Mutating a minibinder against a stress-response A/B barrel protein

The target was a stress-response A/B barrel domain-containing protein from Flavobacteriaceae.

Target sequence: MVIHIVIFKLIKTDTTSIDSLKEQLFRLKDLPYLADFDIIEKSNLLKSYIDGDLVLFSKFKNKKDLELYMTDETHLEVIKNTSINIQEKYILDFASNNIKV

Starting binder sequence: SEEADRMPFKTEEDRQDFKIALRLARETLEEVKRAPSARDLIILVMRWMGLFRLLRKNGLNSKSVDELERDIHRVFREKGVRLRIIGGKPV

Structure prediction before any mutation:
Amino acid sequence: MVIHIVIFKLIKTDTTSIDSLKEQLFRLKDLPYLADFDIIEKSNLLKSYIDGDLVLFSKFKNKKDLELYMTDETHLEVIKNTSINIQEKYILDFASNNIKV
Amino acid sequence: SEEADRMPFKTEEDRQDFKIALRLARETLEEVKRAPSARDLIILVMRWMGLFRLLRKNGLNSKSVDELERDIHRVFREKGVRLRIIGGKPV
């Protein structure tokens, strides 16, 4: 299994902006390449210096399926629709046997 | 740190905030080495996102921060995790 995690930092973080991002990301849930999909909102903070607004968790059977996902027209359209409000993304990619999921 | 003592912060409060953020960011690096799960890694990365905002708040150059960034990527590679950071805006 291949794990693909994206941590989003948004420019605008009002409820409407968060919901818009979630709506676009949920379009990806039904893509045939996914073995698992979750959207995680910012968890409780231990300290005020934690940042990031939304987390996309995805799981793929293999690297080939991740590559097909990354080039899928729906995925490219989601990137296009969301890019204007994304300040930065932190992306983690790893095999599921390297890190407990 | 010795570097932070020589940097031209506007206030001593800004200097102390930088020192604390740098120490916490380095401690977070050690926690990543021990992190047993993806959930732990996500939380630690989100902590770094906040700490780096504090470290860059004053717009000052720091070799310590540059070294920390290199160390972060190295530690993730050693764990078999590819870390990528992508900015959303052109300069």
């Amino acid at each position: 299994m291949v794990i693909h995690i994206v941590i989003f930092k948004l420019i605008k973080t009002d409820t409407t902006s968060i919901d818009s991002l979630k709506e676009q990301l949920f379009r990806l849930k039904d893509l045939p390449y996914l073995a698992d999909f979750d959207i995680i909102e910012k968890s409780n903070l231990l300290k005020s210096y934690i940042d990031g607004d939304l987390v996309l968790f995805s799981k793929f059977k293999n690297k080939k399926d991740l590559e097909l996902y990354m080039t899928d027209e729906t995925h490219l359209e989601v990137i296009k629709n969301t890019s204007i409000n994304i300040q930065e993304k932190y992306i983690l990619d790893f095999a599921s046997n390297n890190i407990k999921v | 740190s010795e570097e932070a003592d020589r940097m031209p912060f506007k206030t001593e409060e800004d200097r102390q905030d930088f020192k604390i953020a740098l120490r916490l960011a380095r401690e977070t690096l050690e926690e990543v080495k021990r992190a047993p799960s993806a959930r732990d890694l996500i939380i630690l990365v989100m902590r770094w996102m906040g700490l780096f905002r504090l470290l860059r708040k004053n717009g000052l150059n720091s070799k310590s921060v540059d070294e920390l960034e290199r160390d972060i990527h190295r530690v993730f590679r050693e764990k078999g995790v590819r870390l990528r950071i992508i900015g959303g805006k052109p300069v």

All structures and binding effects described here were predicted by computation, not measured in experiments.

The first mutant carried L24M, which was predicted to leave binding about the same. In the binder's second helix, L24 had no steady contact with the target, whereas the longer methionine reached target Y49. This added contact brought no clear benefit, and the starting design remained the running best.

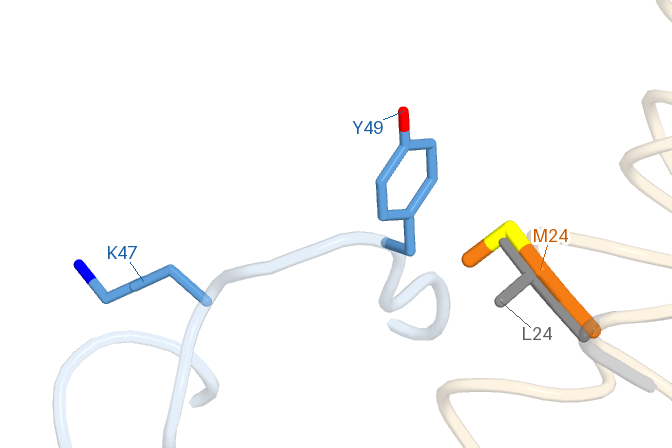
L24M beside target K47 and Y49, with the old side chain in gray, the new one in orange and target residues in blue. These views use one predicted model apiece and draw its polar contacts as dashes; the discussion ignores those that don't recur across predictions.

The pair R82Y and K89Q was predicted to be harmless but no help, and was not kept. On the binder's strand, tyrosine 82 made the same backbone hydrogen bond to target D93 as arginine had, a bond that needs no particular side chain. Binder loop position 89 had no steady contact before or after.

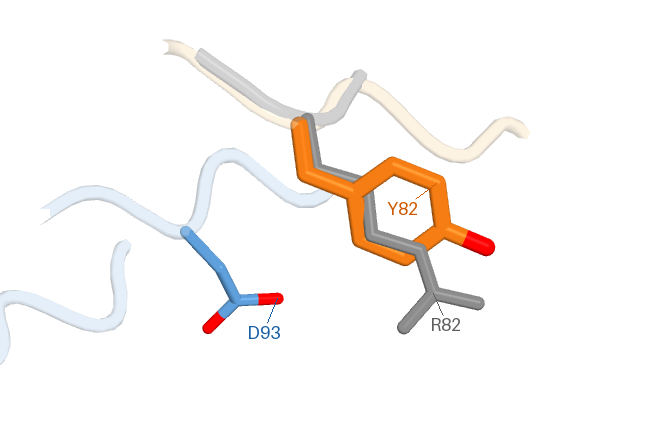
R82Y beside target D93.

Combining L24F, A38S, I42F and M46Q gave a far poorer predicted binder. In the binder's third helix, I42 had rested against target I5 and V55, but phenylalanine kept only I5. Glutamine 46 retained the backbone bond to target D51 while losing methionine's contacts with target K42 and G52. Serine 38 added contact with target F94, and phenylalanine 24 found no steady partner. A bulky ring and a polar amide may have suited this largely aliphatic patch poorly, though no single mutation could be blamed.

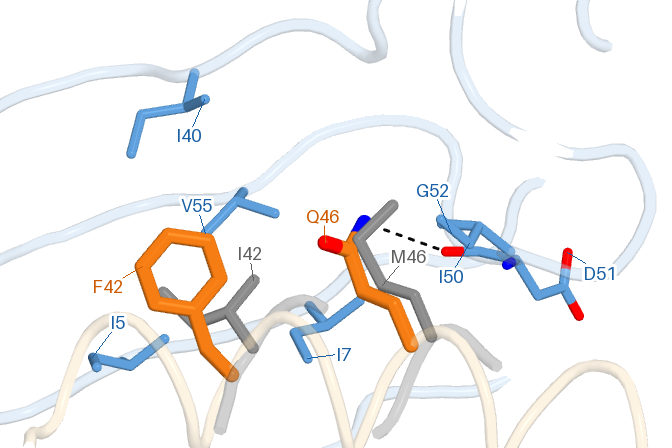
M46Q and I42F among target I5, I7, I50, D51 and V55.

A21T was predicted to improve binding. Neither alanine nor threonine at this second-helix position touched the target steadily. Elsewhere, binder I43, W48 and F76 gained contacts with target K47, Y90 and L92, respectively, while binder M49 lost target G52. The effect was presumably indirect, and the contacts did not reveal its mechanism. A21T was carried forward in the running best.

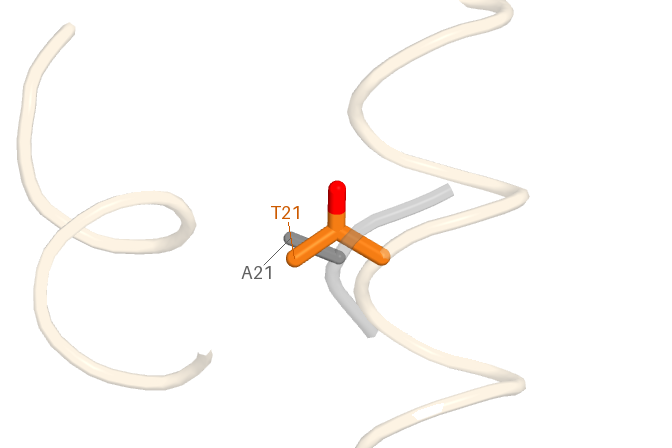
A21T, with no target residue near enough to be drawn.

Together, L41K and I85P were predicted to impair binding severely. Binder L41 had lain against target I99, and binder I85 against target Y90. Their replacements only grazed the target, and the binder shifted position. Lysine brought a charge to a hydrophobic surface, while proline removed a backbone hydrogen-bond donor and may have distorted the strand; either could have caused the loss.

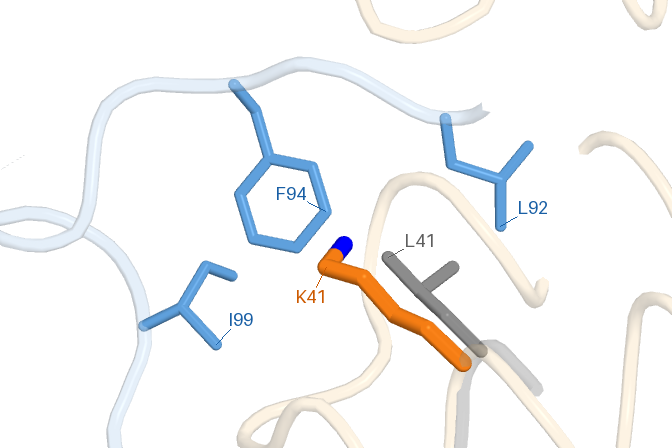
L41K near target L92, F94 and I99.

G88P alone made little difference to predicted binding and was set aside. The glycine, in a loop after the binder's strand, had formed a backbone hydrogen bond with target Q87. Proline leaned against that residue instead, apparently an even exchange.

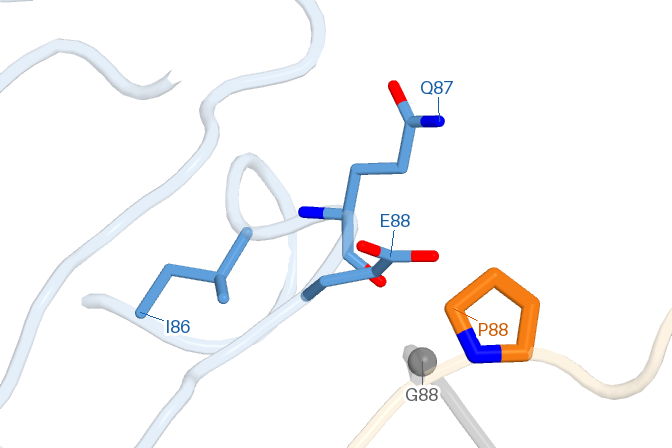
G88P beside target I86, Q87 and E88.

The mutant with A4E, I20V, G59E and V81I was neither a better nor a poorer predicted binder, so the running best stood. Binder positions 4, 20 and 59 had no steady target contact in either form. At loop position 81, isoleucine covered target L92 and F94 as valine had, consistent with a conservative swap of branched hydrophobic side chains.

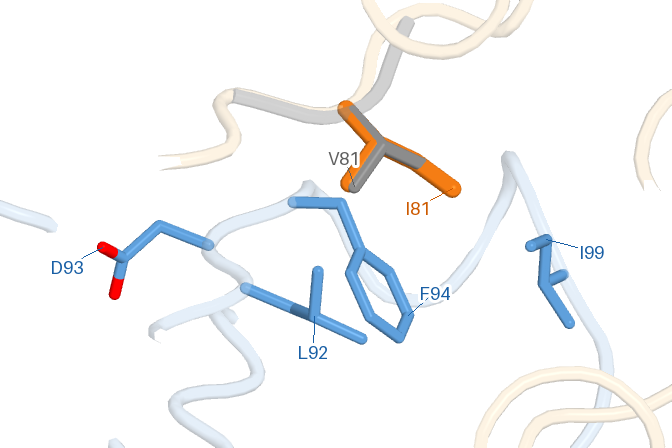
V81I near target L92, F94 and I99.

M46N with L83M was predicted to be harmful. Binder M46 had nestled among target I7, L45, I50, D51, G52 and V55. The shorter, polar asparagine packed only against target I50, although it kept the backbone bond to D51 and added a hydrogen bond to the G52 backbone. On the binder's strand, methionine 83 retained target L92 and added Y90. Lost packing at position 46 seemed the likelier cause, but the mutations were not tested separately.

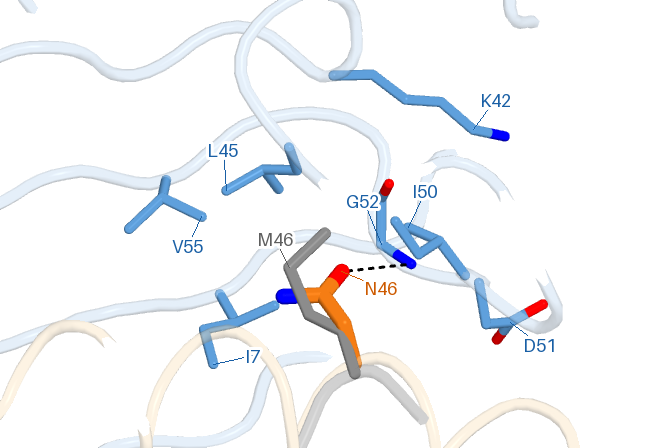
M46N among target I7, L45, I50, D51, G52 and V55.

Introducing M46R, R47F, R53K and V81R produced a much poorer predicted binder. No reliable bound arrangement emerged, so the new contacts could not be described. Previously, binder R47 had skimmed target Y49 and I50, binder R53 had formed a salt bridge with target D51, and binder M46 and V81 had covered hydrophobic patches. Placing charged arginines on those patches was a plausible, unproven cause.

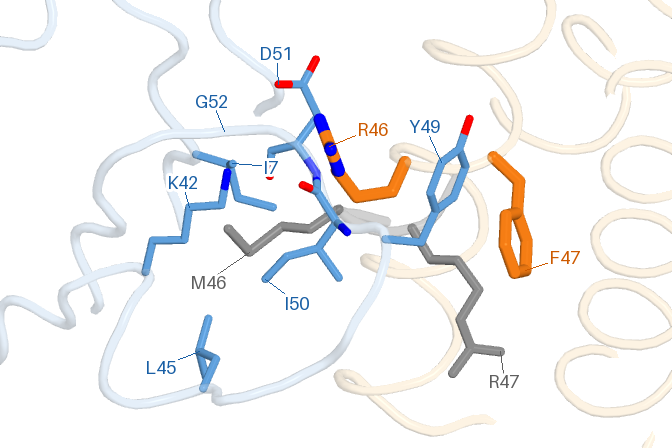
M46R and R47F laid onto the earlier design's pose, near target I7, L45, Y49, I50 and D51.

W48L and R53S, both in the third helix, were jointly predicted to be harmless. Leucine lost tryptophan's contact with target Y90, and serine gave up the salt bridge to target D51, merely brushing target K9. Neither interaction therefore appeared essential. With nothing gained, the running best was unchanged.

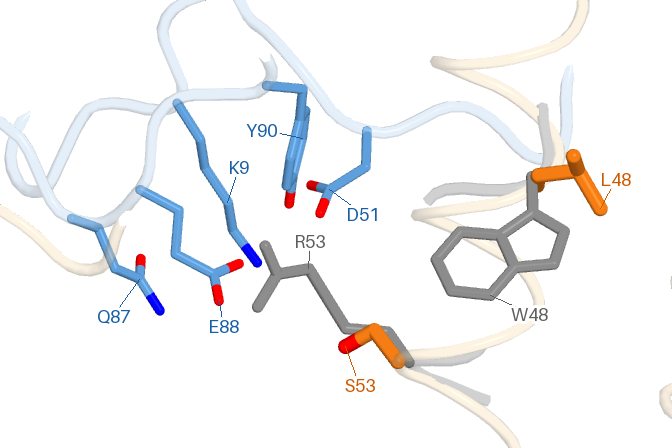
R53S and W48L near target K9, D51 and Y90.

With M49V and V81I, predicted binding stayed about level, and neither was retained. In the third helix, valine 49 kept methionine's contact with target Y90 but exchanged target I7 for D51. Isoleucine 81 reached target I99 as well as L92 and F94. Gains and losses, including some at other third-helix positions, may have cancelled out.

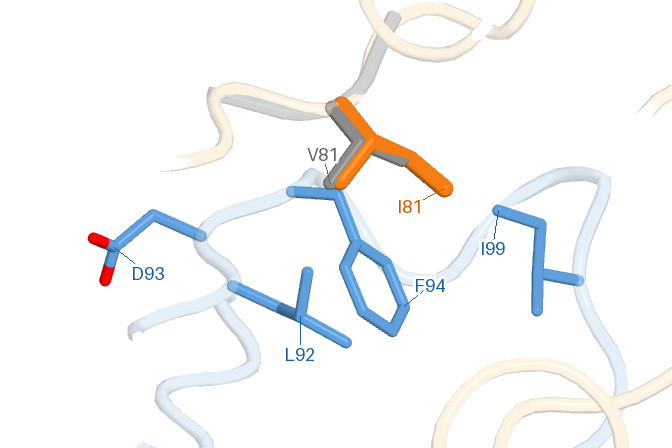
V81I alongside target L92, D93, F94 and I99.

The combination of L54G and L83R was predicted to impair binding. Binder position 54 had no steady contact either way, but arginine 83 left target L92 for Y90, and the binder moved, losing contacts with target V55 and I99. A charged side chain may have been a poor substitute for leucine on the strand, and glycine may also have loosened the third helix.

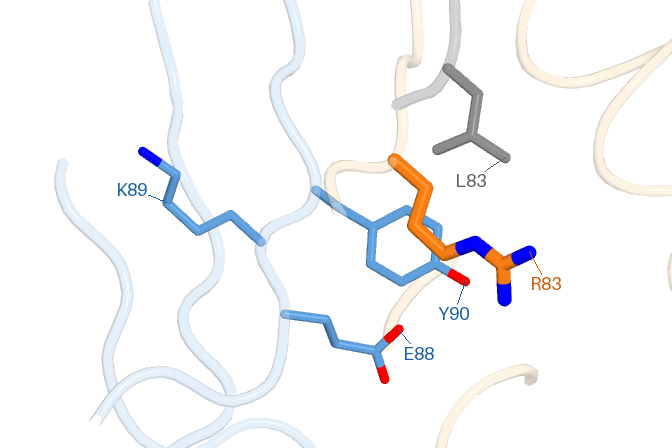
L83R near target E88, K89 and Y90, with the old binder laid onto the new pose.

A mutant bearing P36L, I42L, M46N and R84I was a poorer predicted binder. Leucine 36 preserved the backbone bond to target K100, and leucine 42 traded target I5 for I7. Asparagine 46 again packed less extensively than methionine, and this time lost the backbone bond to target D51. Isoleucine 84 kept its backbone pairing with target I91 but lost arginine's packing there and its salt bridge to target D93, which binder R82 took up. The losses at binder positions 46 and 84 could both have contributed.

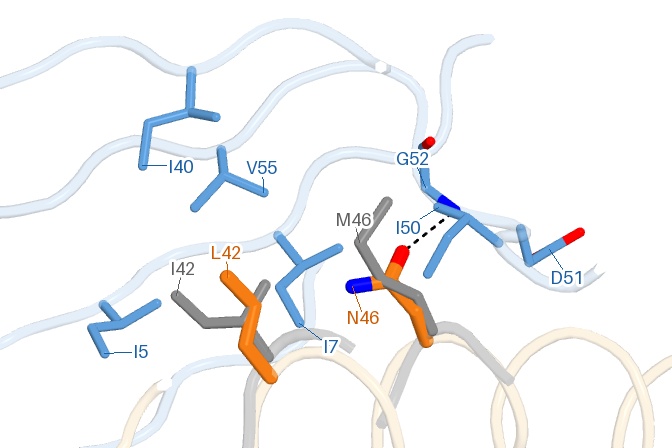
M46N and I42L among target I5, I7, I50, D51 and V55.

Pairing R53S with L83F was predicted to be helpful. Serine 53 again gave up the salt bridge to target D51, while phenylalanine 83 spanned target Y90 and L92, where leucine had met only L92. Since R53S had appeared earlier in a neutral mutant, the aromatic ring was the likelier source of the gain, though it was never tested alone. Methionine had reached the same residues in a poorer predicted binder, but alongside M46N. Both R53S and L83F joined A21T in the running best.

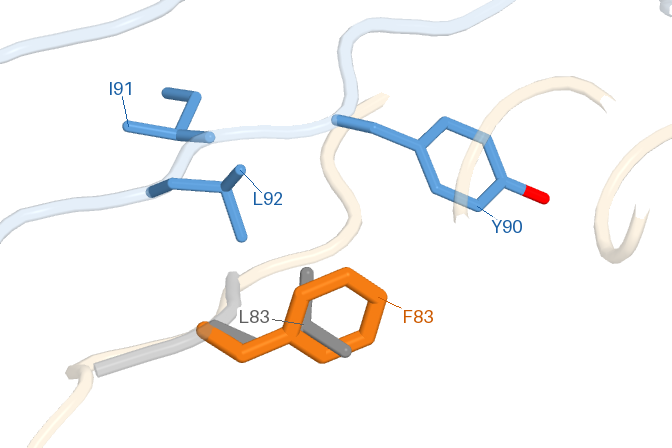
L83F beside target Y90, I91 and L92.

F76Q and F83I together were predicted to be very harmful. In the binder's fourth helix, F76 had touched target L92, whereas glutamine made no steady contact. Isoleucine 83 kept target L92 but lost Y90, as did binder V45. Removing both rings probably thinned the hydrophobic cover over the target's strand, although their separate shares were unknown.

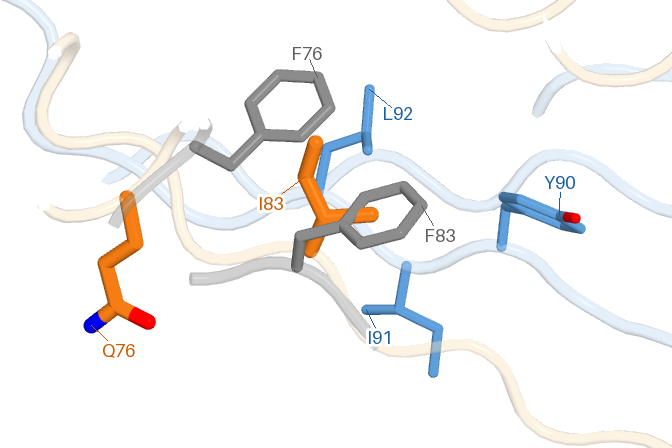
F83I and F76Q near target Y90, I91 and L92.

The set G50K, K79L, V81I and G88P yielded a better predicted binder. In the third helix, G50 had scarcely reached target D51, but the long lysine side chain lay along target Y49, I50 and D51. Binder I20, T21 and L24 also closed onto target Y49. Isoleucine 81 added target I99, which position 79 only grazed before and after, and proline 88 gave up the backbone bond to target Q87. V81I and G88P had brought no gain in earlier mutants, making G50K an attractive explanation, though not an isolated one. All four mutations were kept.

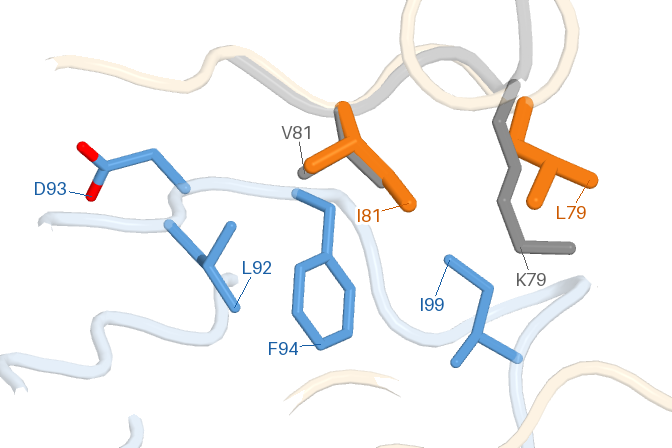
V81I and K79L near target L92, F94 and I99.

This mutant was the best design overall and a far better predicted binder than the start. It carried A21T, G50K, R53S, K79L, V81I, L83F and G88P.

Final binder sequence: SEEADRMPFKTEEDRQDFKITLRLARETLEEVKRAPSARDLIILVMRWMKLFSLLRKNGLNSKSVDELERDIHRVFRELGIRFRIIGPKPV

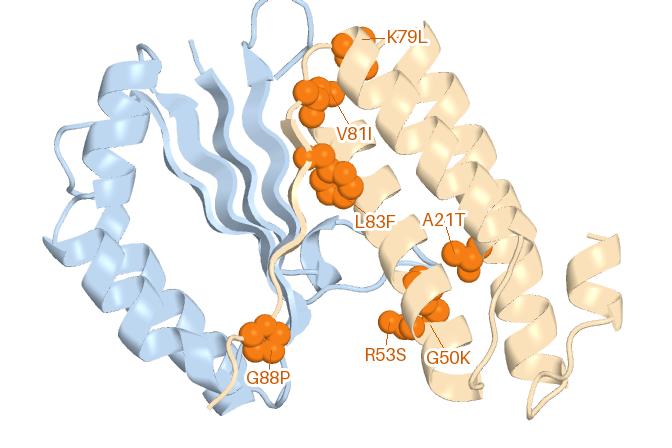
The whole final complex, with the target in pale blue, the binder in pale orange and side chains that differ from the start as orange spheres.

The predictions favored a binder that paired with the target's strand and covered the adjoining hydrophobic surface. Binder R82, R84 and I86 supplied backbone hydrogen bonds to target D93, I91 and K89. Nearby, the favored side chains were aromatic at binder positions 76 and 83, over target L92 and Y90, and aliphatic at 41, 81 and 85, against target F94, I99 and Y90. From the third helix, hydrophobic I42, V45, M46 and M49 covered the patch around target I5, I7 and V55, with the long, flexible methionine at 46 also reaching the target loop around D51. The best design further engaged target Y49 through binder K50 and second-helix I20, T21 and L24, while the salt bridge from binder position 53 appeared dispensable.

The warnings all came from combined mutations and were therefore less certain for any one position. The predictions disfavored mutants with polar or charged replacements for binder M46, positive charges at 41, 81 or 83, a bulky ring at 42, proline at 85 in the pairing strand, or the joint loss of the aromatic rings at 76 and 83.